Side-chain changes in a minibinder designed against DNA polymerase III subunit chi

Target, DNA polymerase III subunit chi from Moraxellaceae: MADVGFYLIQSQIRQLDLACRICRKSIQTSQQPLLVKFDDINALQQFDALLWQFDASSFIAHDVDDLNSPICLSLTLPEQFDGDCLNLGQELVDPQRFLRVLEIIENTEAAKVTGRERFKAYRALGIEPVTHQV

Starting binder, 68 residues: MSLEFLEKGVKRAPNPEQKIKVLRYLAEWLKARGKSEDETYDTVAELMLKNLGSTKGAEQLVRDVFNQ

Folding the sequences together gives this model.
Amino acid sequence: MADVGFYLIQSQIRQLDLACRICRKSIQTSQQPLLVKFDDINALQQFDALLWQFDASSFIAHDVDDLNSPICLSLTLPEQFDGDCLNLGQELVDPQRFLRVLEIIENTEAAKVTGRERFKAYRALGIEPVTHQV
Amino acid sequence: MSLEFLEKGVKRAPNPEQKIKVLRYLAEWLKARGKSEDETYDTVAELMLKNLGSTKGAEQLVRDVFNQ
Repeated sequence: MADVGFYLIQSQIRQLDLACRICRKSIQTSQQPLLVKFDDINALQQFDALLWQFDASSFIAHDVDDLNSPICLSLTLPEQFDGDCLNLGQELVDPQRFLRVLEIIENTEAAKVTGRERFKAYRALGIEPVTHQV
Repeated sequence: MSLEFLEKGVKRAPNPEQKIKVLRYLAEWLKARGKSEDETYDTVAELMLKNLGSTKGAEQLVRDVFNQ
């Protein structure tokens, strides 16, 4: 059964910094790989650069479009993936393709509006998302 | 995660500082899999030479990992 989690940012943390923390935690605790989905190559390249430098002392193991990587950055979704998806794109991710889908909602009015719509969309698919306040 | 993935990571790393960070991770990974300090040095030094043009610092890097 698919699982959906929402990270609701209520502090000053930036979306991409939270995403880096999620990737690091996934490496530290993970029994599953994590795919991070982007809409465009510039966003992917920006995040790739952030992951290289996010932890001064440790390599956050990642690669682009390598589904065997612990953290896989991609512009596309595989048809099936035995791992989690962190959705940094604008489109809804089919939760049946993953073990778990993670969404990040920024602390802005615009992001909250789209976040509520996305939350409702997952519920329309029969999924009750779990929320985390950050 | 495999040795091949980590070797690719050393090559992909965007600058020398990040390459050293991957090499340290690789050394720790090899130690966790039961490799000796000498075996680990051989692997790290080879990759350092290939990707950085020198083995300078490889011995100290590996020694630091094995003395943790």

The site on the target comprised helical residues I27, D48 and W52, strand residues H62, D63 and V64, and loop residues D55 to F59, A61, D66 and N68 to P70. It offered aromatic rings for packing, acidic side chains for charge pairing and backbone groups for hydrogen bonding. The binder met it with its N-terminus, its first two helices and the loop between them. All structures and binding outcomes described here came from computation, and none was measured.

Each step changed binder residues in the template, meaning the best design so far, and was compared with that template.

Step 1 introduced R12A and K21F into the starting binder, and computed binding went down sharply. R12, in helix 1, had formed a salt bridge with target D63, hydrogen bonded to the backbone of target H62 and lain against target W52. K21, in helix 2, had hydrogen bonded to the backbone of target D55. Neither new side chain could supply these polar bonds, and no reliable bound arrangement emerged.

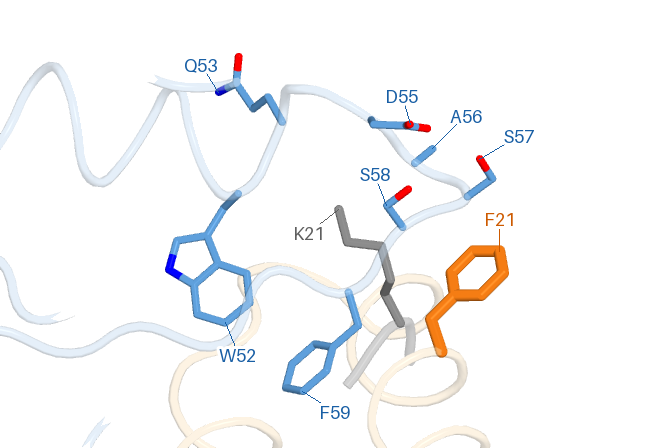
K21F near target W52 and D55 to F59, with the old side chain in gray, the new one in orange and target residues in blue. These views use one predicted model apiece and draw its polar contacts as dashes; the discussion ignores those that don't recur across predictions.

Step 2 made F5W in helix 1 and Y25F in helix 2, and computed binding went up. W5 kept the phenylalanine's packing against target A61, H62, D63, S69 and P70, extended it to F59, and hydrogen bonded to D66 and S69. The larger ring with its NH donor plausibly suited this partly polar surface, although its effect was not separated from that of F25, which still rested on target F59. Binder R24 gained a hydrogen bond to the backbone of target S57, while binder K8 lost its salt bridge with target D63. Both changes entered the template.

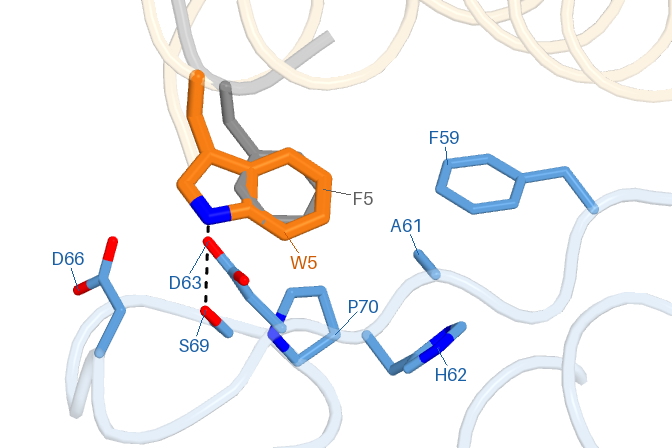
F5W among target F59, A61, H62, D63, D66, S69 and P70.

In step 3, R12Q with R24K sent computed binding far down. Glutamine could still donate hydrogen bonds but lacked the charge that had paired R12 with target D63. Lysine kept the charge at position 24 in helix 2, with less reach toward the backbone of target S57. The complex could not be modelled with confidence.

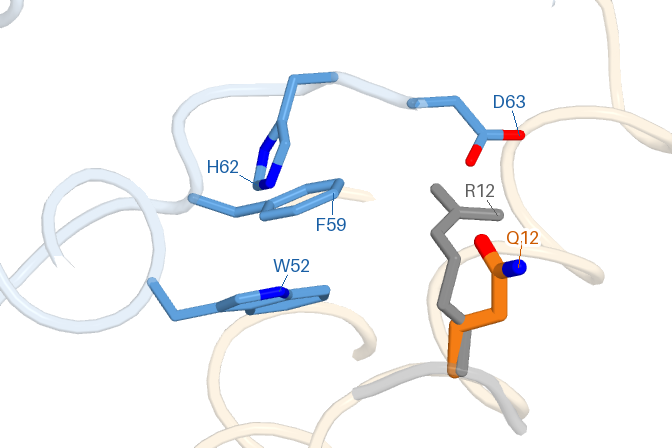
R12Q beside target W52, F59, H62 and D63.

Step 4 paired M1F with R24K, and computed binding stayed about level. The N-terminal phenylalanine lay on target P70 as methionine had, while K24 only grazed target S57. The hydrogen bond from R24 thus appeared dispensable, which pointed to R12Q as the likelier cause of the drop in step 3. The template was kept.

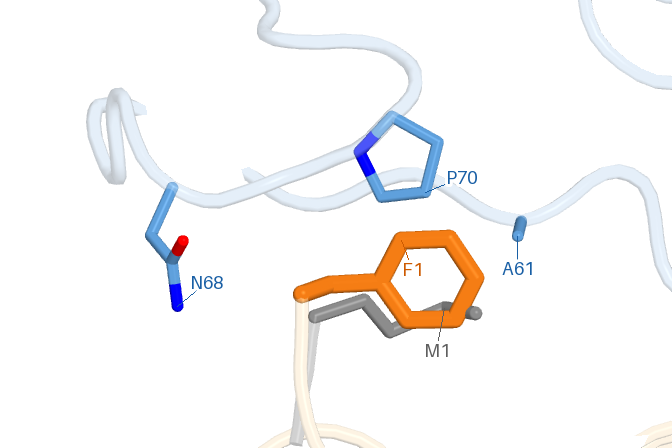
M1F near target A61, N68 and P70.

M1F and K21R, in step 5, brought computed binding down steeply and left the binder's placement uncertain. K21 in the template hydrogen bonded to the backbones of target W52 and D55 and ran along target A56, S57 and S58. Since M1F had been tolerated in step 4, arginine was the main suspect. Its broad, flat tip may not have fitted where lysine's compact amino group did, despite the shared charge.

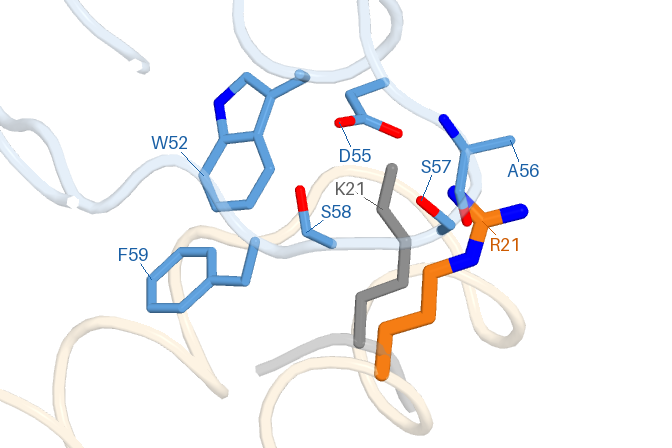
K21R beside target W52 and the D55 to F59 loop.

Step 6 combined R12M and K21G, with a large fall in computed binding. Methionine kept a long side chain but could not form a salt bridge with target D63. Glycine removed the side chain that had held the target's D55 to S58 loop, and it also tends to weaken helices. No dependable complex was predicted.

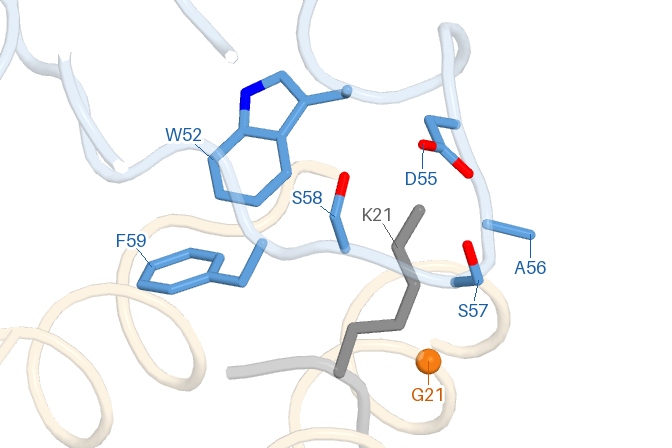
K21G with target W52 and D55 to F59.

With W5F, R12E and K21N in step 7, computed binding went down by a wide margin. F5 kept most of the tryptophan's packing but lost the hydrogen bonds to target D66 and S69. E12 put a negative charge next to target D63, a probable repulsion. The shorter N21 bonded to the backbone of target A56 in place of W52 and D55. A restored salt bridge from binder K8 to target D63 did not make up the difference.

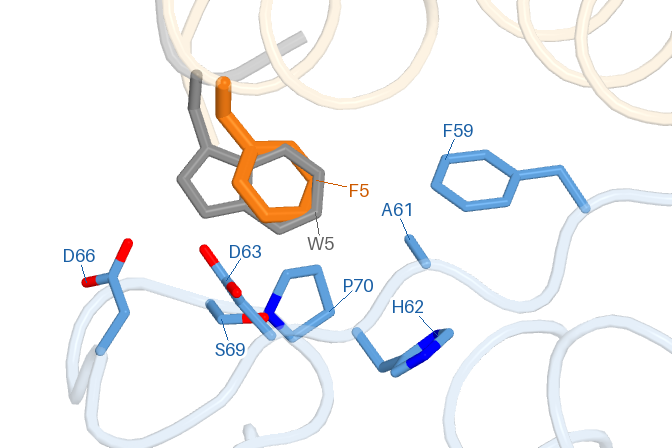
W5F against target F59, A61, H62, D63, D66, S69 and P70.

Step 8 tested P14V and K21I, and computed binding dropped heavily. P14, in the loop between the helices, had sat against target W52, and its ring may also have stiffened that turn. Isoleucine could not reproduce the bonds from K21 to the target backbone. With no trustworthy model of the complex, either loss remained a possible cause.

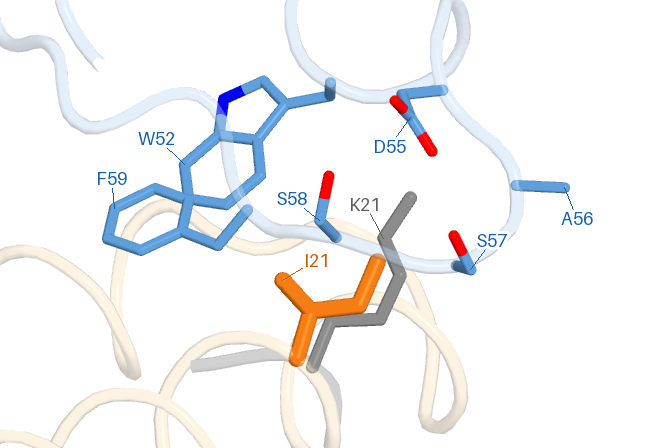
K21I, overlaid on the template's pose, near target W52 and D55 to F59.

After L6R and K21Y in step 9, computed binding was far down and the binding mode was unresolved. L6, in helix 1, had only brushed target F59, so little direct contact was at stake, though arginine brought a charge to a nonpolar position. Tyrosine's rigid ring was probably a poor substitute for the flexible lysine that reached the backbones of target W52 and D55.

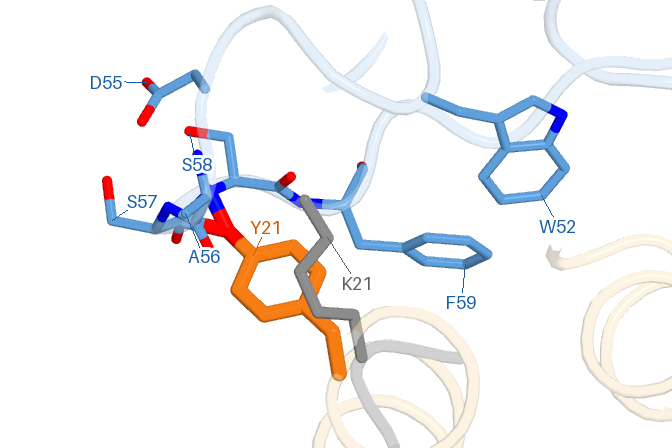
K21Y next to target W52 and D55 to F59.

Step 10 made V22M and R24T in helix 2, and computed binding went down strongly. V22 had packed against both target W52 and F59, where a longer methionine may have crowded the rings. Threonine was probably too short to reach target S57 and is less suited to a helix than arginine. The prediction gave no firm arrangement in which to check either idea.

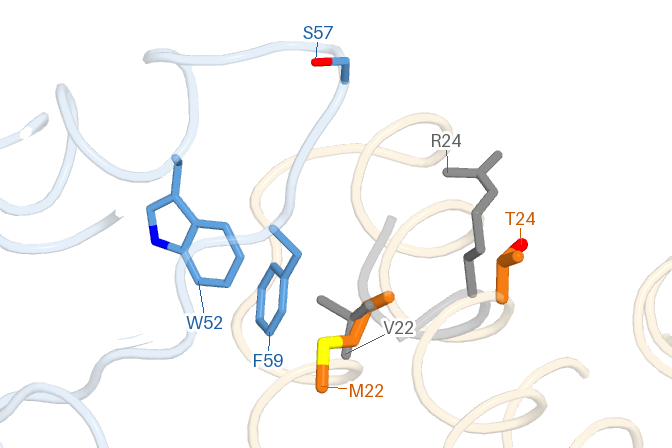
V22M and R24T with target W52, S57 and F59.

A13P, P14R and F25I, made together in step 11, took computed binding far down without yielding a credible complex. Binder A13 and P14 had both touched target W52, and shifting the proline while adding a long, charged residue could have reshaped their loop. Isoleucine also removed the flat ring that F25 had set against target F59.

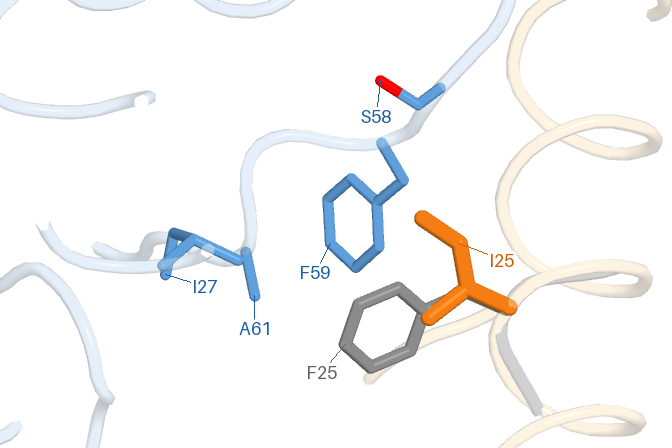
F25I, overlaid on the template's pose, near target I27, S58, F59 and A61.

In step 12 the changes were A13I and K21Q, and computed binding fell a long way. Isoleucine added branched bulk where a single methyl group had met target W52. Glutamine offered the backbones of target W52 and D55 a shorter, neutral donor. Either may have disturbed the fit, but the binder could not be placed reliably.

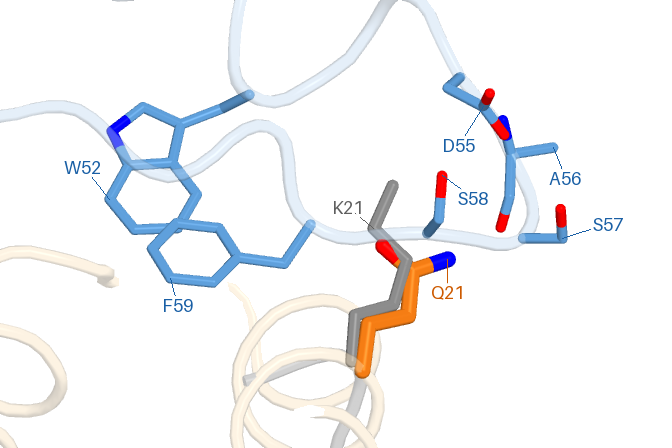
K21Q, overlaid on the template's pose, beside target W52 and D55 to F59.

Step 13 brought in M1K, L6F and F25P, and computed binding went down markedly. Lysine put a charged side chain by target P70, and phenylalanine enlarged a position at the edge of target F59. Proline was the most evident hazard, as it removed the ring packed on target F59 and could have kinked helix 2. No well-defined complex remained.

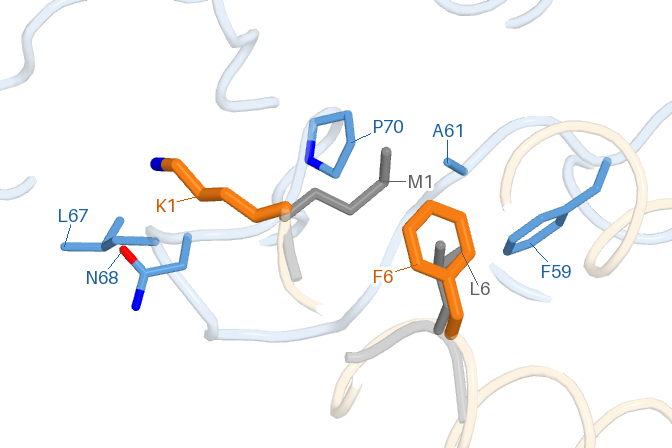
M1K and L6F, overlaid on the template's pose, with target F59, A61, L67, N68 and P70.

For Q18I and F25L, in step 14, computed binding went down substantially. Q18, in helix 2, had packed on target W52 and hydrogen bonded to its backbone, whereas I18 only packed, against target W52 and Q53. L25 touched target S57, S58 and F59. Elsewhere, binder W5 left target F59 and H62 for N68, binder M1 moved from target P70 to F59, and binder L6 settled against F59. The binder seemed to have shifted into a poorer fit, despite the new contacts.

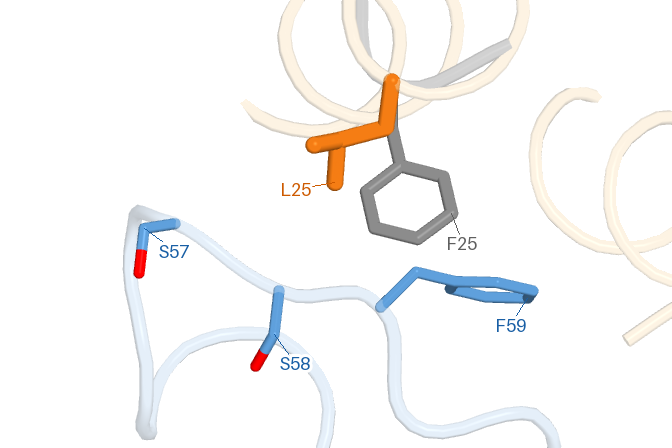
F25L with target S57, S58 and F59, the earlier binder superposed on the new pose.

Step 15 joined K21M to V22I, and computed binding went far down, with no convincing docked structure. Methionine resembled lysine's stalk but lacked the amino group that bonded to the backbones of target W52 and D55. Isoleucine added one carbon against target W52 and F59, where space may have been tight.

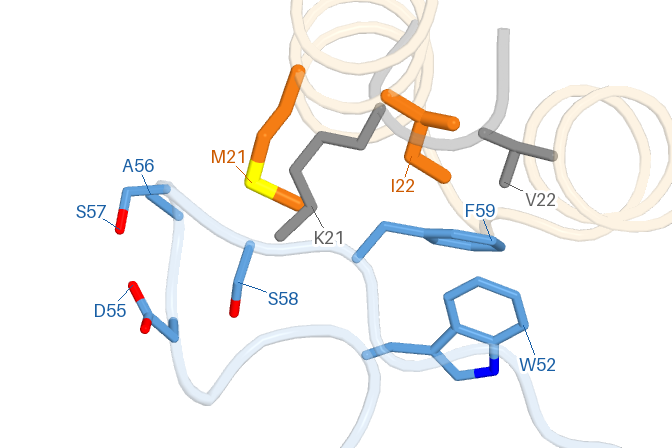
K21M and V22I near target W52 and D55 to F59.

E17Q and Q18N, both in helix 2, made up step 16, and computed binding went up. Position 17 had no consistent contact with the target before or after. N18 still packed on target W52 but lost the hydrogen bond to its backbone, and binder W5 lost its bond to target D66. The contacts therefore did not explain the gain, though removing a negative charge may have helped near an acidic site. This variant became the template.

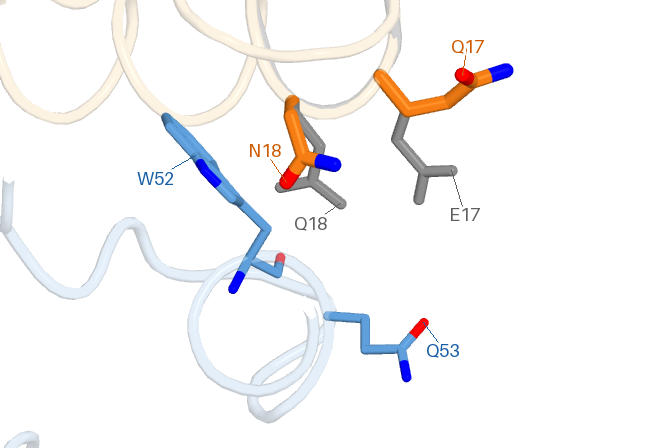
Q18N and E17Q near target W52 and Q53.

Step 17 changed helix 1 with L6F, G9V and V10L, and computed binding rose. G9 had scarcely reached target W52, whereas V9 packed against target W52, F59 and D63, apparently filling a gap. F6 and L10 made no lasting target contact, though they may have influenced the binder's own packing. Binder K8 gained a salt bridge with target D66. Binder R12 gained one with target D48 while giving up its packing on D63 and its bond to the H62 backbone. All three changes were carried forward, their separate contributions unknown.

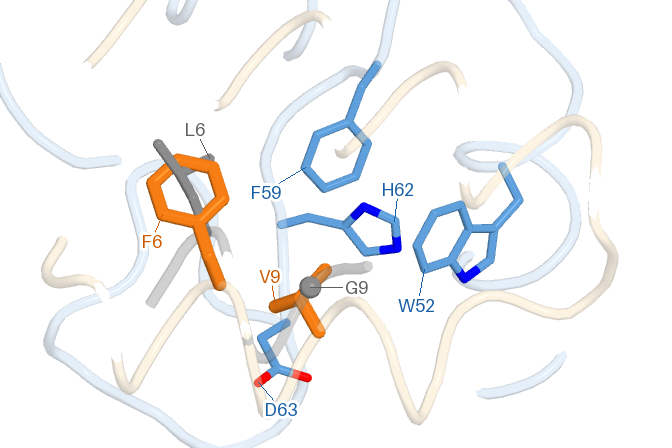
G9V and L6F with target W52, F59, H62 and D63.

In step 18, P14A with K21M moved computed binding down. A14 no longer held contact with target W52. M21 packed against target W52, S58 and F59 but made neither of lysine's backbone hydrogen bonds, and binder R24 lost its bond to target S57. The decline was milder than with K21M in step 15, but both the template and the accompanying change differed.

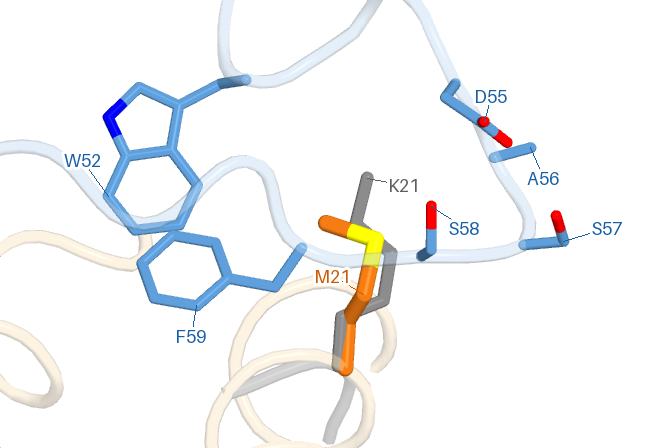
K21M against target W52 and D55 to F59.

Step 19 introduced K8E and A13L, and computed binding went down sharply. K8, in helix 1, had formed salt bridges with target D63 and D66, so glutamate presumably turned attraction into repulsion. Leucine may also have been too large beside target W52. The binder's position could no longer be predicted with confidence.

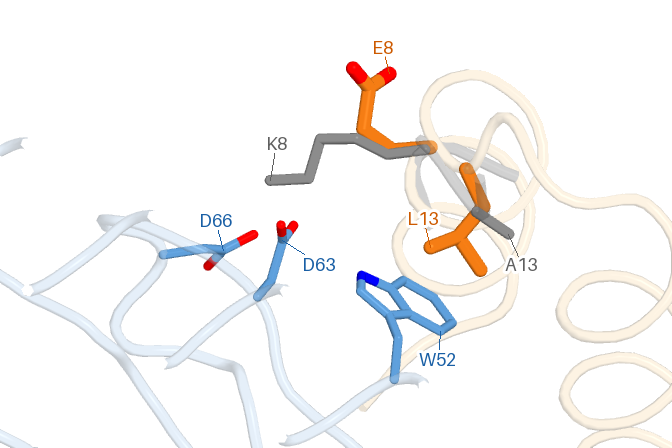
A13L and K8E, overlaid on the template's pose, near target W52, D63 and D66.

The best design was the template from step 17, carrying F5W, L6F, G9V, V10L, E17Q, Q18N and Y25F. Its computed binding was far above that of the starting binder, and its interface was predicted with confidence.

Final binder: MSLEWFEKVLKRAPNPQNKIKVLRFLAEWLKARGKSEDETYDTVAELMLKNLGSTKGAEQLVRDVFNQ

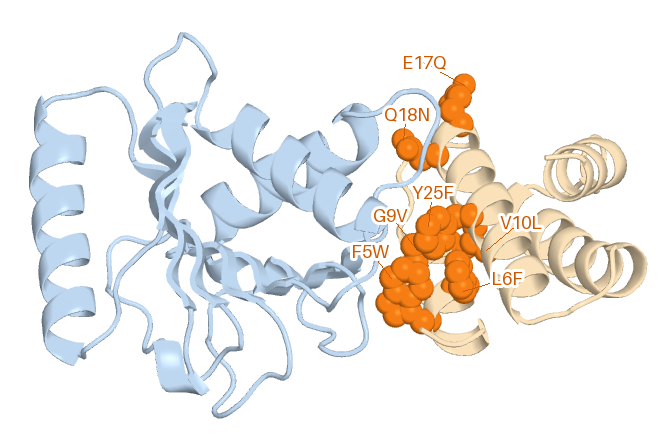
The final complex, with the target in pale blue, the binder in pale orange and side chains that differ from the start as orange spheres.

The predictions favored a binder that covered target W52 and F59 with closely fitted side chains: valines at 9 and 22, alanine and proline at 13 and 14, asparagine at 18 and phenylalanine at 25. They also favored tryptophan at 5, which spanned target F59, A61 to D63, S69 and P70 and hydrogen bonded to S69. Around this packing, the preferred design placed positive charge opposite the target's aspartates, with R12 pairing with D48 and D63, and K8 with D63 and D66. Binder K21 tied in the backbones of target W52 and D55. Positions 1 and 24 appeared more forgiving, accepting phenylalanine and lysine, respectively.

Computed binding went down in every variant that replaced R12 or K21, even with arginine at 21. The predictions also argued against acidic residues at 8 or 12, extra bulk at 13 or 22, loss of the proline at 14 and loss of the aromatic ring at 25. Because changes were always made in groups, these preferences for individual positions remained inferences.